The target was a TetR family transcriptional regulator from Portibacter, possibly a single domain of the full protein. Its site was largely helical, running along target residues H18 to R36 and on into a hydrophobic region around V41, I58, I62 and Y126.

Target sequence: MDDIATDIGISKKTIYKHFSTKDKLINITLSHFLKREKQLVAKIHLNSENAVEEIITIGRHILKMTGKLRPTLVFDLKKYHPKNWDLVEKHHHEFIHDVIKQNIERGIKEGNFRSSLNPDIIAKLYVAKSLVISDETNFKGMGLGLNELLKEHLLYHLYGVLSEEGVKLVTKYELETI

Starting 63-residue minibinder: DDIIEILEDIVENPDAYSGLFSDEDIERVAKAYEELKENGDEDNAIEILVDILEDPFASIVPF

The two are predicted to dock like this:
Amino acid sequence: MDDIATDIGISKKTIYKHFSTKDKLINITLSHFLKREKQLVAKIHLNSENAVEEIITIGRHILKMTGKLRPTLVFDLKKYHPKNWDLVEKHHHEFIHDVIKQNIERGIKEGNFRSSLNPDIIAKLYVAKSLVISDETNFKGMGLGLNELLKEHLLYHLYGVLSEEGVKLVTKYELETI
Amino acid sequence: DDIIEILEDIVENPDAYSGLFSDEDIERVAKAYEELKENGDEDNAIEILVDILEDPFASIVPF
């Protein structure tokens, strides 16, 4: 029988209280964080002189923020806080996608990115790669930090889109400091 | 009001939040809780929490 059910019920109520409060904490703070990041990216777009400067400046911001990791956050968010994970997914597929697409279009017009690129396809590939990197299980056992993965991701993308003129331009931005 | 209840739960039950907050973070939350009770400034309290959680969030939203 289940006198255990009474004990579990009391324990379940306590666990659900903290879980529910934690879910609300994540929702409020993650939503605010995402809004703040969108505002920063918009400012970078307005202040950058060209598409190469824009994406490098965004990249430096990302790398500056990612010094340490709390392991398993992505896994825990997906498993225990799926509505909050939906915010992350939406941010990637909508906001990040549109930022990269517009950056590619800008660079093509400037001659700094290759004119043969399909901006929508490149943005979708960037987002897919970002989500792979965000999921620590994809790199388990390699001993890599997020900073190393993000630097490779950003450099791979950047050199994949640069035109010959863009390659010359990029030398002025000291990529080692991304 | 969700934010004051959230801060209160963290301060009163720090072990339940040890995966998100270090001991130093808990001290910052406790200060934010007292300030919120005094001035009612929810936006400031949210910003303090976001600053604490910025590193974890950056790991899952790499622009």
């Amino acid at each position: 029988m289940d006198d255990i059910a009474t004990d579990i019920g009391i324990s379940k109520k306590t666990i659900y209280k903290h879980f529910s409060t934690k879910d609300k904490l994540i929702n409020i703070t993650l939503s605010h964080f995402l809004k703040r990041e969108k505002q920063l990216v918009a400012k970078i777009h307005l202040n950058s002189e060209n598409a190469v400067e824009e994406i490098i400046t965004i990249g430096r911001h990302i790398l500056k923020m990612t010094g340490k990791l709390r392991p398993t956050l992505v896994f825990d968010l997906k498993k225990y806080h799926p509505k909050n994970w939906d915010l992350v997914e939406k941010h990637h597929h909508e906001f990040i996608h549109d930022v990269i697409k517009q950056n590619i279009e800008r660079g093509i017009k400037e001659g700094n990115f290759r004119s043969s690129l399909n901006p929508d396809i490149i943005a979708k590939l960037y987002v897919a790669k970002s989500l792979v990197i965000s999921d620590e299980t994809n790199f388990k056992g390699m001993g890599l930090g997020l900073n190393e993965l993000l630097k490779e991701h950003l450099l791979y993308h950047l050199y994949g889109v640069l035109s010959e003129e863009g390659v010359k331009l990029v030398t002025k931005y000291e990529l080692e400091t991304i | 009001d969700d934010i004051i209840e959230i801060l209160e739960d963290i301060v009163e039950n720090p072990d339940a939040y040890s995966g998100l907050f270090s001991d130093e973070d808990i001290e910052r939350v406790a200060k934010a809780y007292e300030e919120l009770k005094e001035n009612g400034d929810e936006d400031n309290a949210i910003e303090i929490l976001v600053d604490i959680l910025e590193d974890p969030f950056a790991s899952i939203v790499p622009f």

The binder met this site mainly through helices 1, 2 and 4 and its C-terminal tail. All structures and outcomes here were computed, and although plausible, none was verified by experiment. Each step applied changes to the incumbent, the best design up to then.

Step 1, I60H with F63L, was predicted to weaken binding greatly. Binder I60 had rested against target L73 and V74, whereas histidine found no stable partner. In the tail, leucine lost the phenylalanine's contacts with target V41, I58, I62 and Y126, and the binder shifted, suggesting that an anchor had come loose.

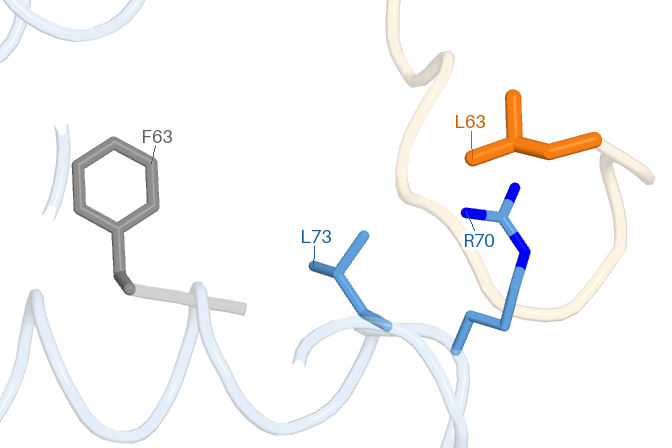
F63L near target R70 and L73, with the old binder overlaid on the new pose (old side chain gray, new orange, target residues blue). Only one of the repeated predictions is pictured each time, with dashes for its possible hydrogen bonds; the discussion ignores those that don't recur across predictions.

Step 2 combined I6L, I10N and F57L, and predicted binding was sharply reduced. Leucine 57 kept the contacts with target T29, L30 and F33. In binder helix 1, however, both new residues lost their hold on target L25, making that helix the likelier source of trouble.

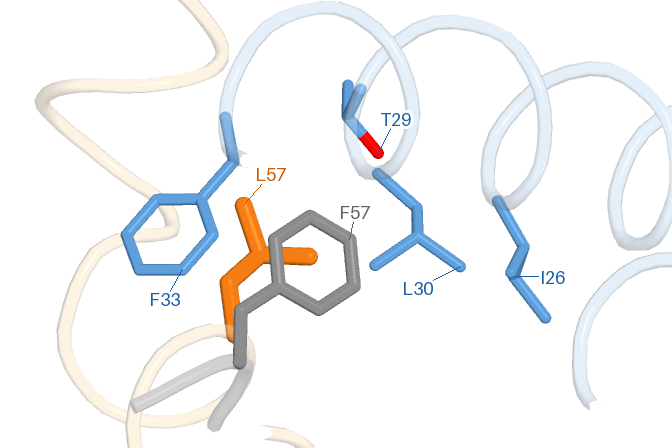
F57L with target I26, T29, L30 and F33.

In step 3, I6F and Y17W were expected to reduce affinity greatly. The model could not place the binder reliably. Both original residues touched target L25, and larger rings may have crowded that patch.

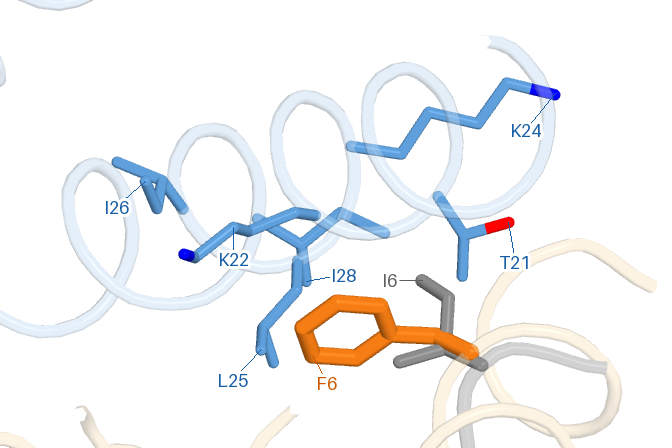
I6F overlaid on the earlier pose, beside target T21, K24 and L25.

With P62S and F63N, step 4 was predicted to bind far more weakly. The tail left target L150, V41, I58 and I62 for R70 and K22 as the binder moved. Small polar side chains probably had little to offer its former hydrophobic surroundings.

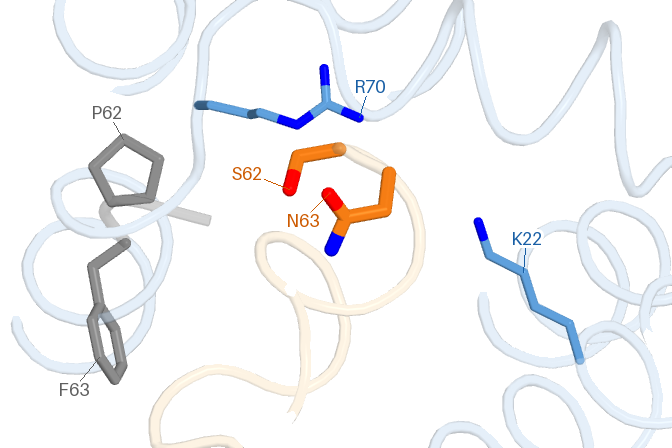
F63N and P62S near target K22 and R70, with the old binder overlaid on the new pose.

Step 5 tried D2L, E47P and P62A, which were predicted to weaken binding. Leucine 2 only grazed the target, and alanine 62 still reached target L150. Proline 47 lost the contact with target H32 and, lacking a backbone NH, may have disturbed binder helix 4.

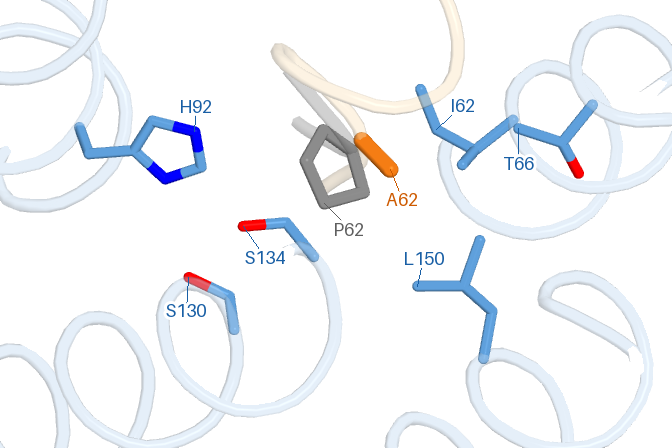
P62A among target I62, H92, S134 and L150.

For step 6, V50L, L53A and V61P, predicted binding was greatly reduced, and no reliable placement emerged. Binder V50 and L53 had covered target T29, while V61 had met target L34, V88 and H91. Any of the three changes could have spoiled the fit.

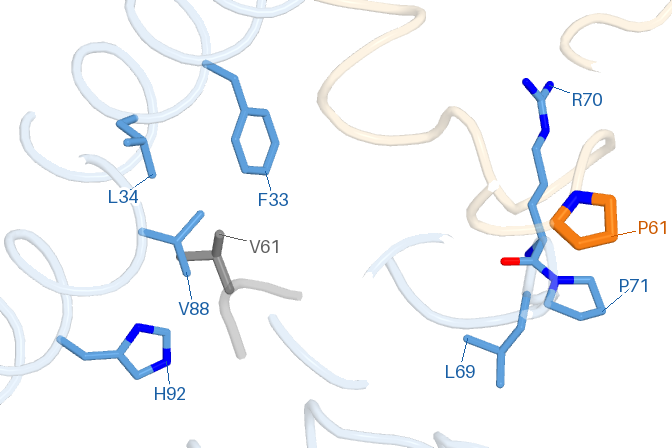
V61P overlaid on the earlier pose, near target F33, L34 and V88.

Step 7, D25Q with F63V, was expected to reduce affinity greatly. Binder position 25 stayed outside the interface. Valine 63 touched target I62 and Y126 but no longer V41 or I58, so it was probably too small to fill the pocket.

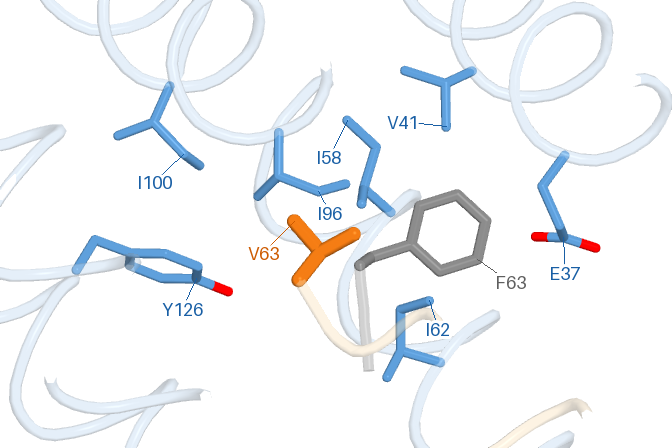
F63V among target V41, I58, I62 and Y126.

Y17D and E54Y left predicted binding about unchanged in step 8. Aspartate 17 traded contact with target L25 for a hydrogen bond to H18 and a salt bridge with K22. Tyrosine 54 gave up the salt bridge to target R36 but stayed against F33 and hydrogen-bonded to E37. Gains and losses apparently balanced, and the starting design remained the incumbent.

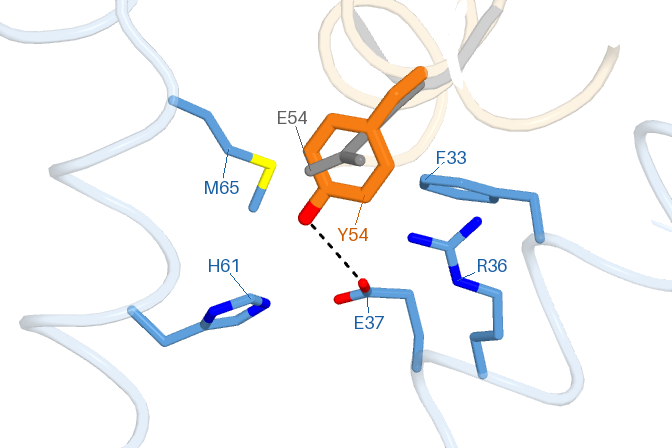
E54Y with target F33, R36, E37 and M65.

Step 9, carrying I46V and D51A, was predicted to bind far more weakly, with no dependable placement. Valine shortened a side chain that had reached target I28 and H32, and alanine removed the charge paired with target R36. Their separate effects were unknown.

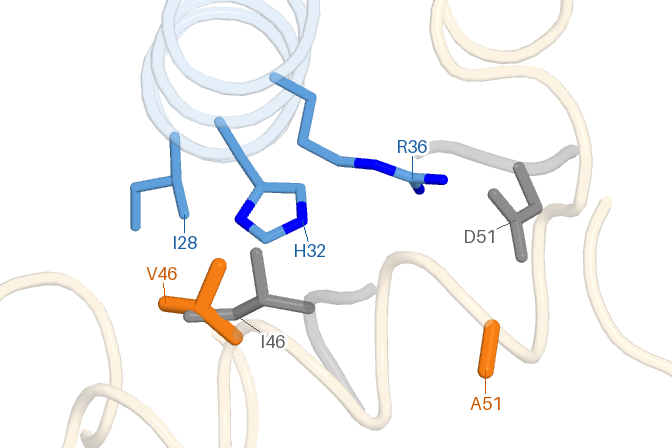
I46V and D51A beside target I28, H32 and R36.

Step 10 brought V50S, P56F and I60Y, with essentially unchanged predicted binding. Serine 50 lost target F33 but hydrogen-bonded to the T29 backbone. Phenylalanine 56 met target F75, and tyrosine 60 reached L77, W85 and V88. The added contacts brought no net benefit, and the changes were dropped.

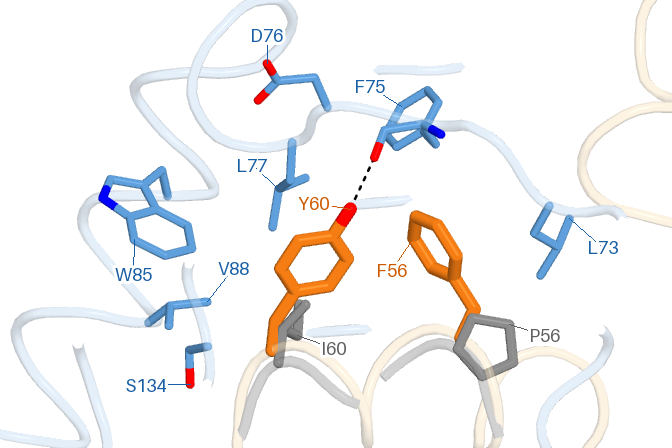
I60Y and P56F near target F75, L77, W85 and V88.

In step 11, A16V and D55V were predicted to strengthen binding. Valine 16 kept alanine's contact with target H18. Aspartate 55 had only brushed target M65 and K68, whereas valine settled against L69, plausibly a better match for a nonpolar neighbour. The pair was carried forward in the new incumbent.

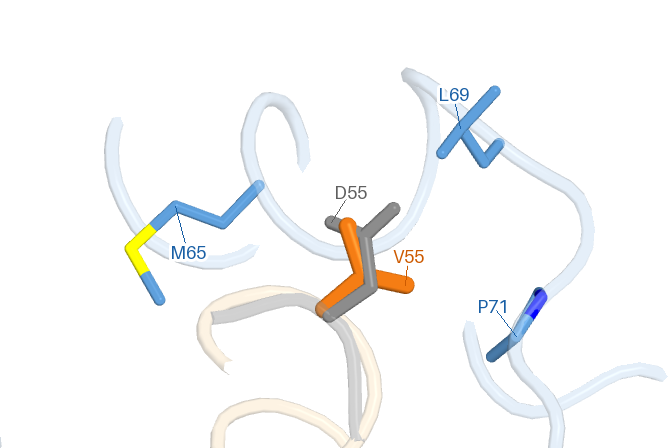
D55V with target M65, L69 and P71.

After E47D and I60V in step 12, predicted binding was about the same. Aspartate 47 formed a salt bridge with target R36, but binder E54 lost its own, so one pairing seemingly replaced another. The shorter valine 60 only skimmed target L77. Neither change was retained.

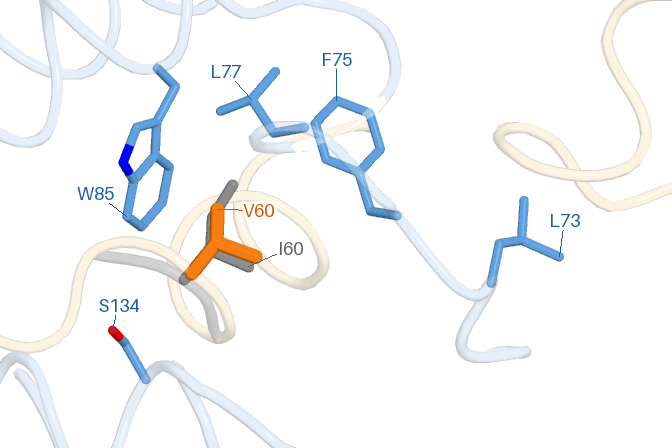
I60V near target L73, L77 and W85.

Step 13, V50E with F63W, was expected to reduce affinity. Tryptophan kept the pocket contacts and added target V99, E37 and H153. Glutamate 50 hydrogen-bonded to target H32 but lost F33, and binder I46 came away from target I28 and H32. A charge at position 50 may have outweighed any gain in the pocket, though neither change was tested alone.

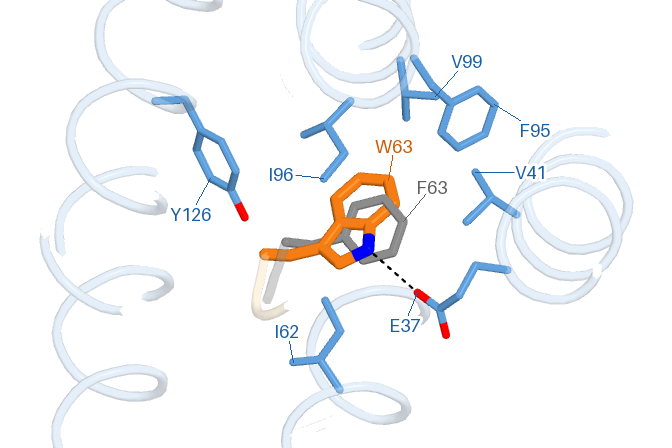
F63W among target E37, V41, I62, V99 and Y126.

G19N and V61A made little difference to predicted binding in step 14 and were not kept. Asparagine 19 added hydrogen bonds to target K22 and D76, perhaps compensating for alanine 61, which lost most of valine's contact with target L34, V88 and H91.

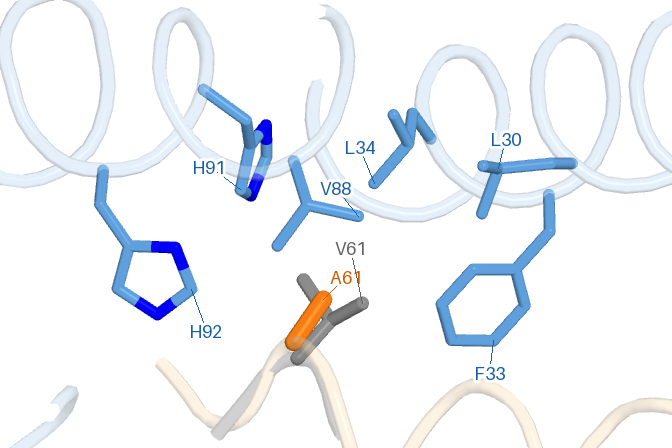
V61A near target L34, V88, H91 and H92.

Step 15 joined E5R, V50A and P62D, and was predicted to weaken binding greatly. Binder position 5 remained unengaged, and alanine 50 lost target T29 and F33. The binder shifted, with aspartate 62 leaving target H92, S134 and L150 to pair with R70, close to the like-charged D76. The old site probably suited a carboxylate poorly.

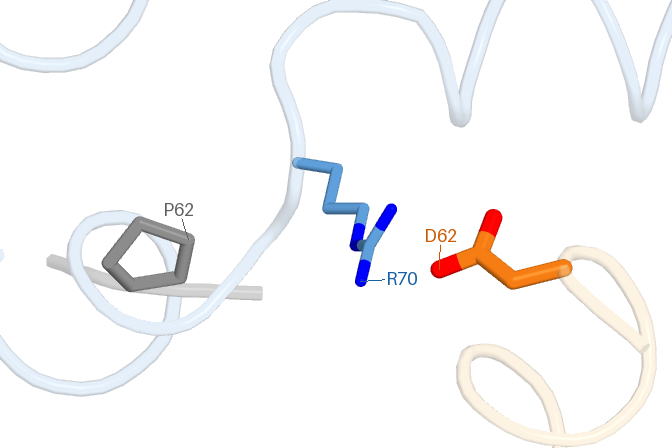
P62D beside target R70, with the old binder overlaid on the new pose.

With E47D, P56K and P62H, step 16 was predicted to bind more tightly. Aspartate 47 hydrogen-bonded to target H32, and lysine 56 reached target P71 where proline had made no lasting contact. Histidine 62 kept target H92 and L150, added I62 and I133, and hydrogen-bonded to S130. Its polar ring seemed well suited to this mixed surface, although its contribution was not isolated. All three changes entered the incumbent.

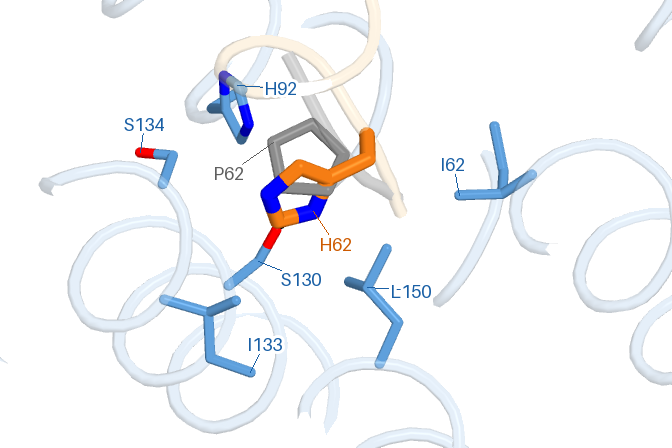
P62H among target I62, H92, S130, I133 and L150.

Step 17, L49S with E54L, was expected to reduce affinity greatly, and the binder's position became uncertain. Serine removed a hydrophobic side chain from target L25 and T29, while leucine could not form the salt bridge to R36. Since step 8 had tolerated losing that bridge, binder L49 was the stronger suspect.

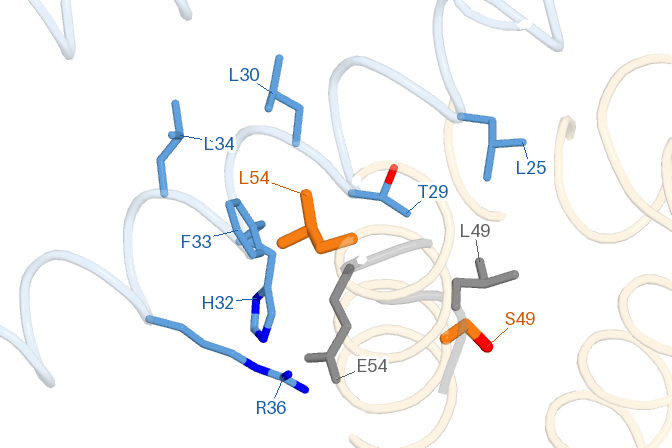
E54L and L49S overlaid on the earlier pose, near target L25, T29, F33 and R36.

V16Y, F21M and V50Q were predicted to weaken binding greatly in step 18. Tyrosine 16 moved from target H18 to K17, methionine 21 hardly reached L25, and glutamine 50 only grazed T29 and F33. Binder I6 also lost target T21 and K24, suggesting loosened packing along the target helix.

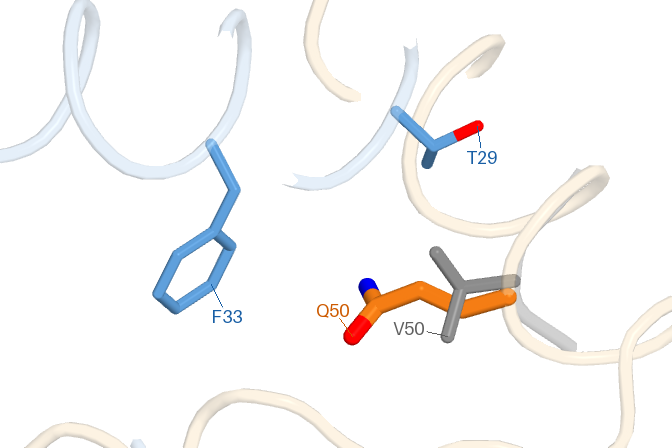
V50Q near target T29 and F33, with the old binder overlaid on the new pose.

The best design was that of step 16, carrying A16V, E47D, D55V, P56K and P62H. It was predicted to bind far more tightly than the start, with a confidently modelled interface.

Final sequence: DDIIEILEDIVENPDVYSGLFSDEDIERVAKAYEELKENGDEDNAIDILVDILEVKFASIVHF

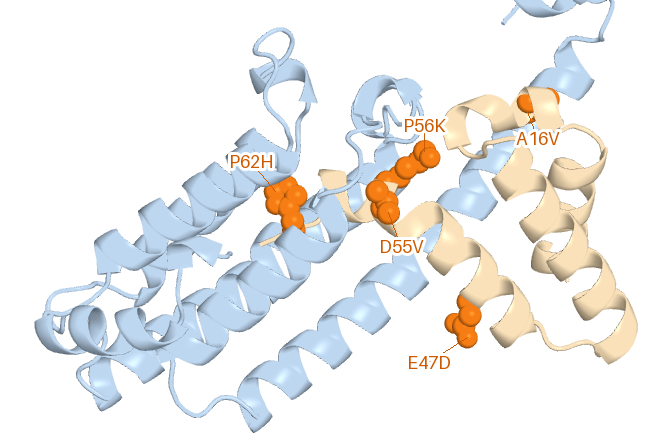
The final complex, with the target pale blue, the binder pale orange and the changed side chains as orange spheres.

Overall, the predictions favored a continuous hydrophobic face along target L25 to F33, supplied by binder I6, I10, F21, I46, L49, V50, L53 and F57. They also favored acidic residues near target H32 and R36, at binder positions 47, 51 and 54. In the tail, the preferred combination was phenylalanine at 63, filling the pocket of target V41, I58, I62 and Y126, and histidine at 62, offering both a ring and hydrogen bonds near target S130. Valines at binder 16 and 55 and lysine at 56 accompanied predicted gains, while positions 17, 60 and 61 accepted some substitutions.

Because changes came in groups, the warnings were inferences. The predictions disfavored designs with smaller side chains at binder 63, serine or aspartate at 62, proline at 47, long polar residues at 50, or polar replacements at 10 and 49. Extra contacts tended not to help when existing ones were lost in exchange.